User: The target is Bgt-51729, a protein from the powdery mildew fungus Blumeria graminis. The site pairs a helix with a neighbouring strand, and my binder is a nanobody.

Target: MKFLGAASTGAITSLLLLVPAALGTQVYTCYRSQPLSKALIDDLARYATADQVYENDPGYGDRQVHKTHRFSKNKDATGSVDYLIQIVGPQNTIMVFEYSSHSWLECPLS

Starting nanobody: QVQLQESGGGLVQAGGSLRLSCAASGSVSGITQMGWYRQAPGKQREFVAISLDGDTFYAGSVKGRFTISRDNAKNTVYLQMNSLEPEDTAVYYCNVLRRGVSYWGQGTQVTVSA

Here is the predicted structure of the unmutated complex.
Amino acid sequence: MKFLGAASTGAITSLLLLVPAALGTQVYTCYRSQPLSKALIDDLARYATADQVYENDPGYGDRQVHKTHRFSKNKDATGSVDYLIQIVGPQNTIMVFEYSSHSWLECPLS
Amino acid sequence: QVQLQESGGGLVQAGGSLRLSCAASGSVSGITQMGWYRQAPGKQREFVAISLDGDTFYAGSVKGRFTISRDNAKNTVYLQMNSLEPEDTAVYYCNVLRRGVSYWGQGTQVTVSA
Repeated sequence: MKFLGAASTGAITSLLLLVPAALGTQVYTCYRSQPLSKALIDDLARYATADQVYENDPGYGDRQVHKTHRFSKNKDATGSVDYLIQIVGPQNTIMVFEYSSHSWLECPLS
Repeated sequence: QVQLQESGGGLVQAGGSLRLSCAASGSVSGITQMGWYRQAPGKQREFVAISLDGDTFYAGSVKGRFTISRDNAKNTVYLQMNSLEPEDTAVYYCNVLRRGVSYWGQGTQVTVSA
């Protein structure tokens, strides 16, 4: 499977060690890519829109998805990593997904 | 206080290319993020691309067509826009985040004709 090649796993090239703070530093931990900071996700979520909620998105029909924002992280020698932000439910909860292995995999906040 | 100067906008035919530049001056130490946003007439401002800590991020609508790059020595961020479509027509704004404070340029017009 060509697009499942190891080239996308070069994300560990960064020795930018996220200092694990005892608390207060929250990240979305994704399957393949480096963690995404809560600060970055909060900023990008401000640009979510209602006109790109699609039937093949995770949780469609099961969750009340109000808005989405799609973005990608590009690396020089490898392909991009695609991400999806969903704003869901009555409290406008943010969920983040990484596209991997032909599906959207959740990046839990920790 | 950060001052931002955008340049490189203009009129281009669909399929064409433009390169935007944004130079930051003034109190530029501590800039962590530089990026591009756009606002089309009658629409809300939308995210286009950011450069943050050596990483680049792109809105899905421009992925593969636009490339952000940054020259930290000149405190300048660039946006190479290829395969332009009429839907890319907007005022493009440079944005800089310095020590938690967001600074905006005055914008440069990009117009893509069919």

How do they meet?

Advisor: All structures and binding effects here are computed, not measured. Numbering runs sequentially along each chain rather than by an antibody scheme.

The binder's T56, Y58 and G60 make backbone hydrogen bonds with target strand residues N74, S72 and R70, respectively. In the binder's framework, Y37 rests on target Y47, F47 covers target L44, Y47 and H69, and K63 forms a salt bridge with target D82. Each round mutates the best design so far, called the template.

User: The first round is L52T+F57Y, both in CDR2. Binder L52 grazes target L40, while F57 lies against target L40, F71 and K73. Does the variant bind better or worse than the template?

Advisor: Worse; predicted binding drops. No reliable pose emerges. Both mutations put hydroxyls near a hydrophobic surface, which may be costly, but their effects cannot be separated here.

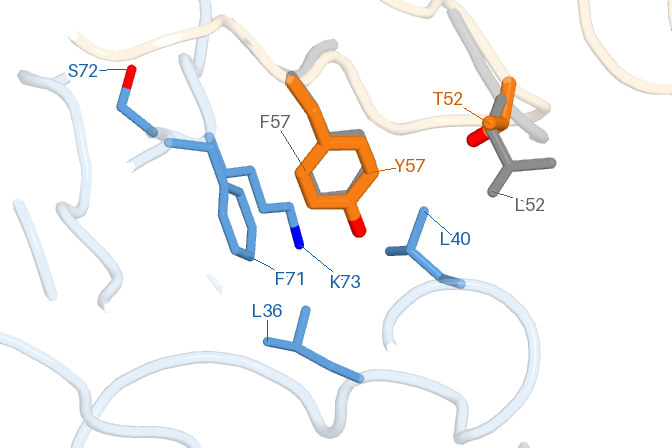
L52T+F57Y near target L40, F71 and K73, with old side chains gray, new ones orange and target residues blue. These views use one predicted model apiece and draw its polar contacts as dashes; a bond that most other predictions lack is treated as absent in the text.

User: Binder D55, in CDR2, rests against target K73 and forms a salt bridge with it. Does D55Y bring about stronger binding?

Advisor: No, modelled binding weakens, and the binder's placement is uncertain. Tyrosine gives up the charge pairing, and in this template apparently nothing compensates.

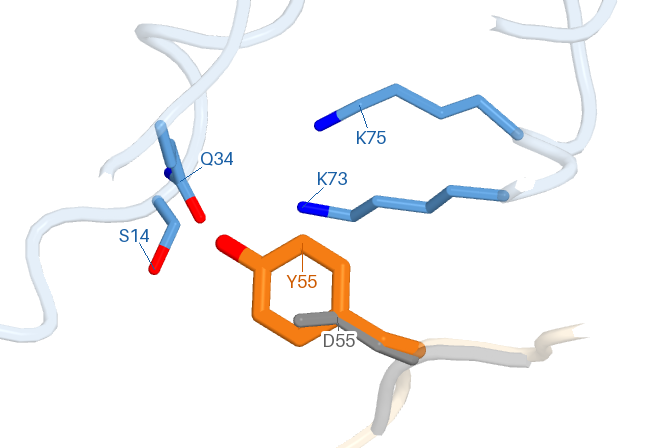
D55Y with target Q34, K73 and K75.

User: Is D55E, at that same partner of target K73, an improvement over the template?

Advisor: No, it is a predicted step backward, without a dependable pose. Glutamate keeps the negative charge but is a carbon longer, so geometry may matter as well as charge.

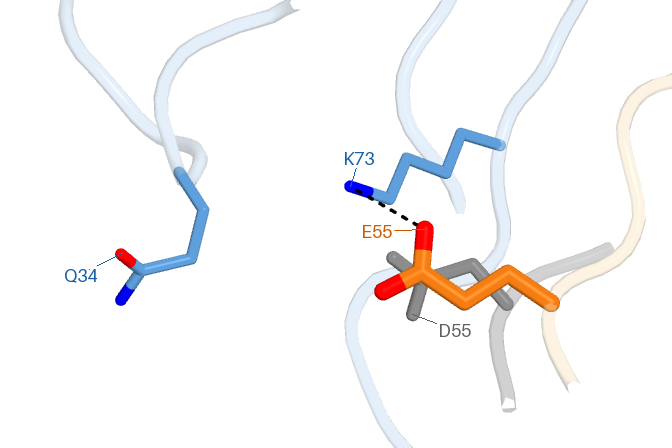
D55E with target Q34 and K73.

User: What is the expected effect of D55N, which turns the acid facing target K73 into an amide?

Advisor: It is expected to diminish binding. The new contacts are unresolved, but asparagine is about the size of aspartate, so the lost charge is a plausible cause.

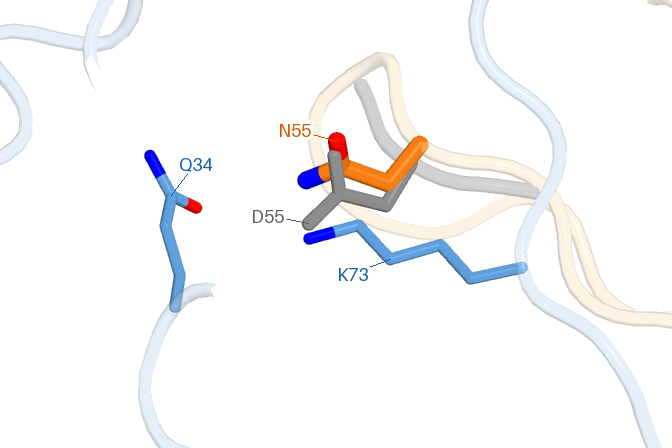
D55N beside target Q34 and K73.

User: Binder I50, in CDR2, only brushes target L40. If I50R were the only difference from the template, would binding remain the same?

Advisor: No, it is predicted to decrease. The binder finds no clear placement, perhaps because a long, charged side chain is poorly suited to the leucines of the target helix.

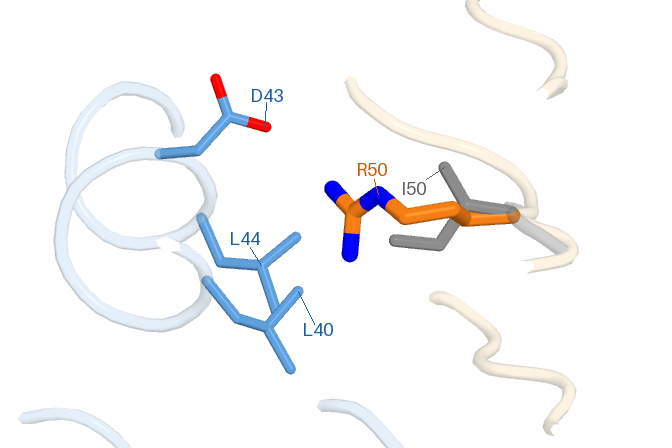
I50R with target L40, D43 and L44.

User: I'm deciding whether to order L52I, which reshapes the leucine just within reach of target L40. Does it bind better or worse?

Advisor: Worse; computed binding drops. Size and hydrophobicity hardly change, and with no trustworthy pose, the contacts offer no explanation.

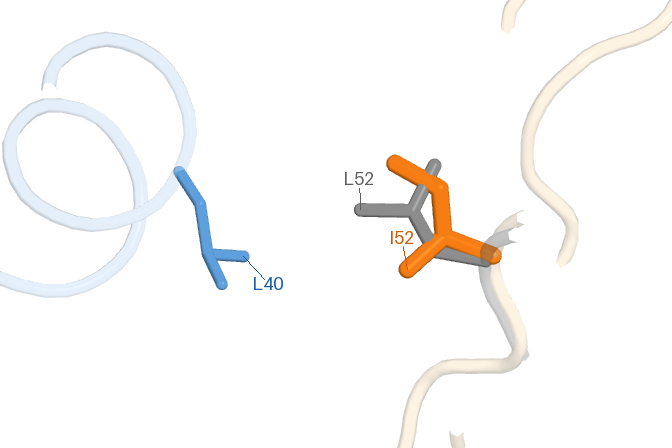
L52I beside target L40.

User: Does F57V, replacing the ring against target L40, F71 and K73, strengthen binding?

Advisor: No, predicted binding weakens and the arrangement becomes uncertain. Valine is probably too short to span the target's helix and strand as the ring does.

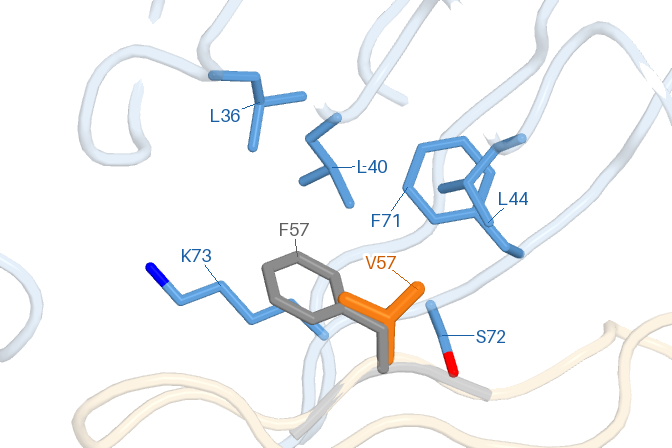
F57V among target L40, F71 and K73.

User: Is D55Q, another replacement for the aspartate paired with target K73, an improvement?

Advisor: No, it is modelled as a step backward, with no settled pose. Glutamine is both neutral and longer, so it presumably loses the salt bridge with little in return.

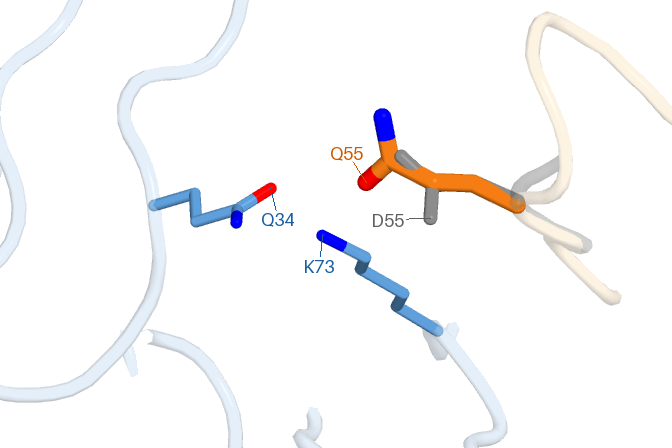
D55Q near target Q34 and K73.

User: D55P+F57W alters both the salt bridge to target K73 and the ring on target L40, F71 and K73. What effect is expected?

Advisor: It is expected to diminish binding, so the starting design remains the template. No contacts can be assigned reliably. Proline may strain the loop, or tryptophan may crowd the site.

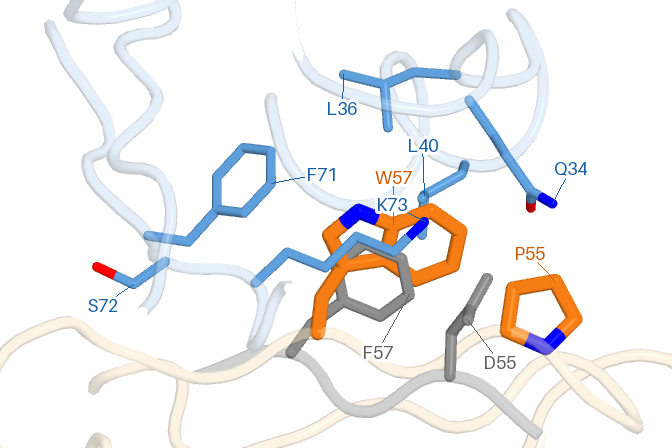
D55P+F57W with target L40, F71 and K73.

User: Binder A59, in CDR2, makes only faint contact with target R70 and F71. With A59F as the sole difference, would binding stay the same?

Advisor: No, it is predicted to increase, and A59F enters the template. F59 lies against target H69. The ring likely reaches surface that alanine's methyl leaves uncovered, and histidine's flat ring is a good partner for an aromatic.

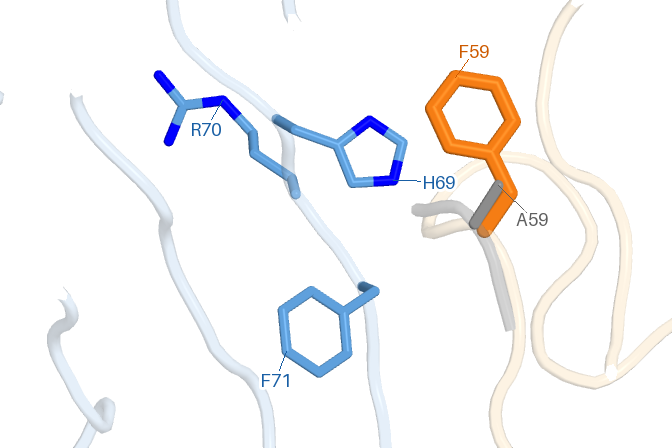
A59F with target H69, R70 and F71.

User: Binder Q33, in CDR1, skims target D43, and F57 still sits on target L40, F71 and K73. Does Q33F+F57Y bind better or worse than the new template?

Advisor: Far worse; predicted binding drops sharply, leaving no credible pose. A hydrophobic ring beside the target's acidic D43 may be unfavorable, though this round alone cannot assign blame.

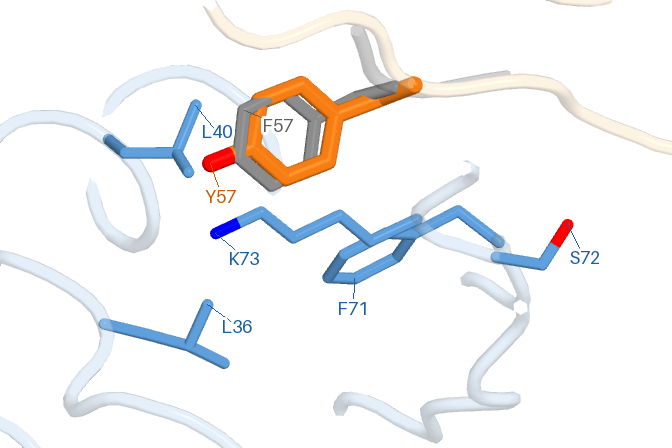
The F57Y mutation of this pair, with target L40, F71 and K73.

User: Does F57Y alone, at that same contact with target L40, F71 and K73, bring about stronger binding?

Advisor: Yes, stronger binding is predicted, and F57Y joins A59F in the template. Y57 touches the same residues, so the contacts do not explain the gain. The result does point to Q33F as the trouble in the previous round. It also casts suspicion on L52T in the first, although that template lacks F59.

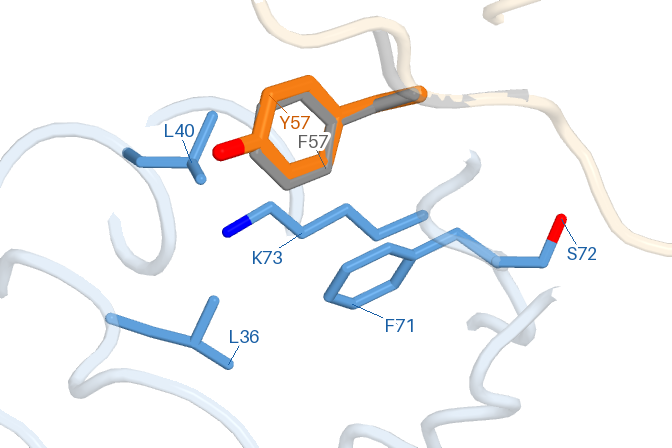
F57Y among target L40, F71 and K73.

User: Binder D55 still pairs with target K73. Is D55W an improvement over this template?

Advisor: No, it is a computed step backward. W55 spreads across target K73, N74 and K75, but the wider contact apparently fails to repay the lost salt bridge. Touching more of the target is not necessarily a gain.

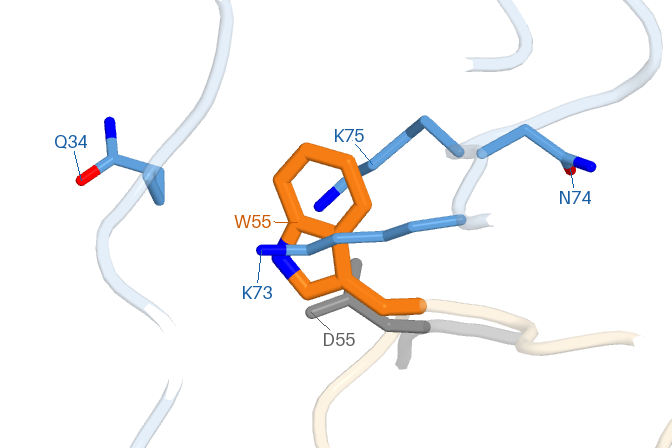
D55W with target K73, N74 and K75.

User: Binder T56, in CDR2, hydrogen bonds to the backbone of target N74 through its own backbone and side chain, and F59 leans on target H69. What is the expected effect of T56D+F59M?

Advisor: It is expected to diminish binding greatly, and the complex has no well-defined arrangement. Aspartate may disturb the strand pairing, while methionine gives up the aromatic contact. Either or both could be responsible.

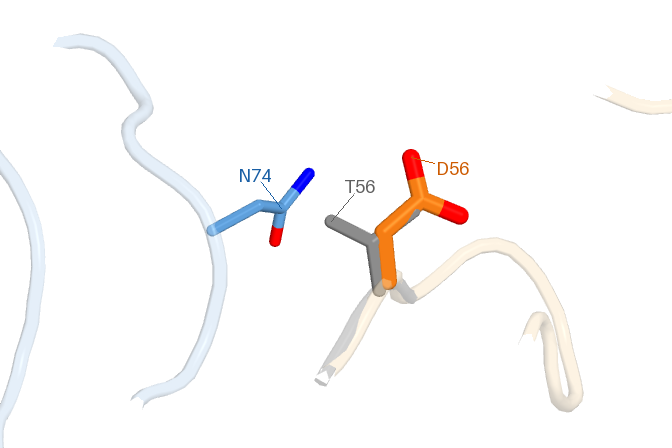
The T56D mutation of this pair, with target N74.

User: If the only difference were Q33R, at the glutamine that just reaches target D43, would binding remain the same?

Advisor: No, modelled binding increases, and Q33R is carried forward. R33 forms a salt bridge with target D43. Arginine's length and positive charge likely suit this acid on the helix in a way that phenylalanine cannot.

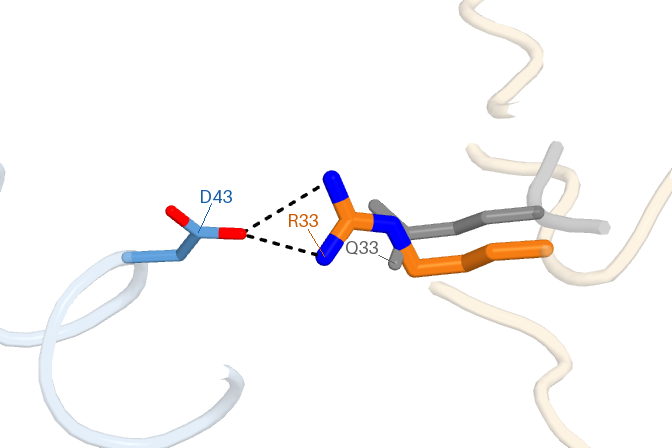
Q33R beside target D43.

User: Binder Y57 lies on target L40, F71 and K73. Its CDR2 neighbour Y58 pairs backbones with target S72 and rests on target N74. Does Y57Q+Y58T bind better or worse?

Advisor: Much worse; predicted binding falls steeply, with no reliable placement. Removing both rings probably strips away the packing around the paired strands, though neither mutation is tested alone.

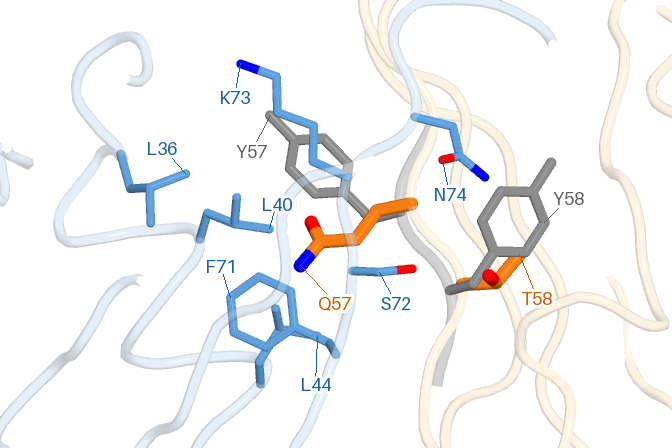
Y57Q+Y58T with target L40, F71, S72, K73 and N74.

User: Binder I50 still only grazes target L40, and D55 keeps its salt bridge to target K73. Does I50M+D55Y bring about stronger binding?

Advisor: Yes, stronger binding is computed, and both mutations enter the template. M50 settles against target L40 and L44, where a flexible, nonpolar chain plausibly fits better than branched isoleucine or charged arginine. Y55 trades the salt bridge for packing along target K73 and K75, whose long side chains can lie against a ring.

Neither mutation can be given the credit alone. Since D55Y by itself lowers predicted binding in the starting design, tyrosine may help only in this setting, or may simply be tolerated.

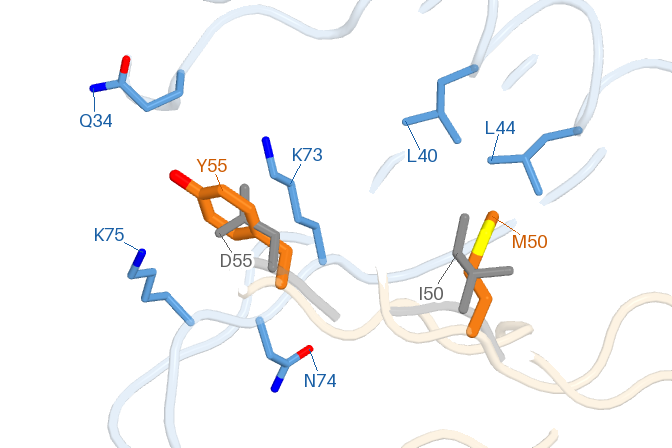
I50M+D55Y with target L40, L44, K73 and K75.

User: Is Y57K, replacing the ring on target L40, F71 and K73, an improvement over the template?

Advisor: No, it is a large predicted step backward, and no convincing pose remains. Lysine removes the aromatic surface and probably puts a positive charge beside both a hydrophobic patch and the target's K73.

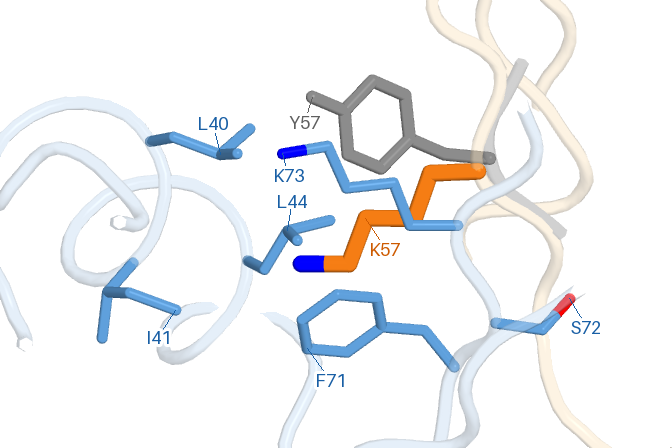
Y57K among target L40, F71 and K73.

User: Which design is best overall?

Advisor: The one carrying Q33R+I50M+D55Y+F57Y+A59F. It is predicted to bind far better than the starting nanobody, and its interface is modelled with confidence.

Its sequence: QVQLQESGGGLVQAGGSLRLSCAASGSVSGITRMGWYRQAPGKQREFVAMSLDGYTYYFGSVKGRFTISRDNAKNTVYLQMNSLEPEDTAVYYCNVLRRGVSYWGQGTQVTVSA

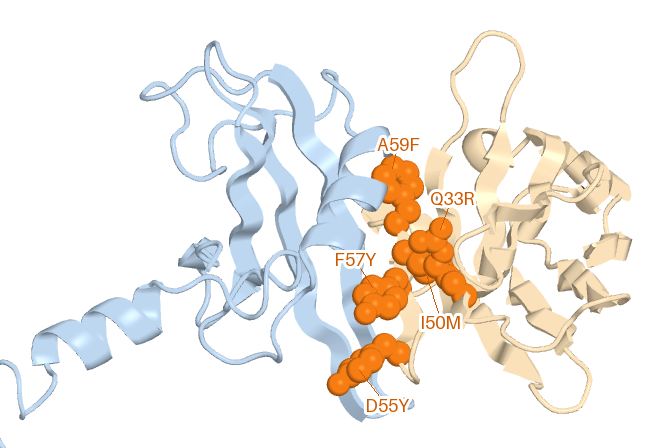
The whole final complex, with the target pale blue, the binder pale orange and the side chains that differ from the start as orange spheres.

User: What does this target want from a binder?

Advisor: The predictions favor keeping the backbone pairing of binder T56, Y58 and G60 with the target strand. Binder Y37 and F47 against the helix, and K63 against target D82, also persist, though no round tests them.

Around that base, they favor an aromatic at binder position 57, preferably tyrosine, over target L40, F71 and K73. They also favor phenylalanine at 59 against target H69, and arginine at 33 opposite target D43. Methionine at 50, on target L40 and L44, and tyrosine at 55, along target K73 and K75, are supported only as a pair. Otherwise, aspartate at 55 outperforms every single replacement tried.

On the binder, the predictions argue against valine or lysine at 57, arginine at 50, phenylalanine at 33 and isoleucine in place of L52. The combinations L52T+F57Y, D55P+F57W, T56D+F59M and Y57Q+Y58T are also disfavored, the last two strongly.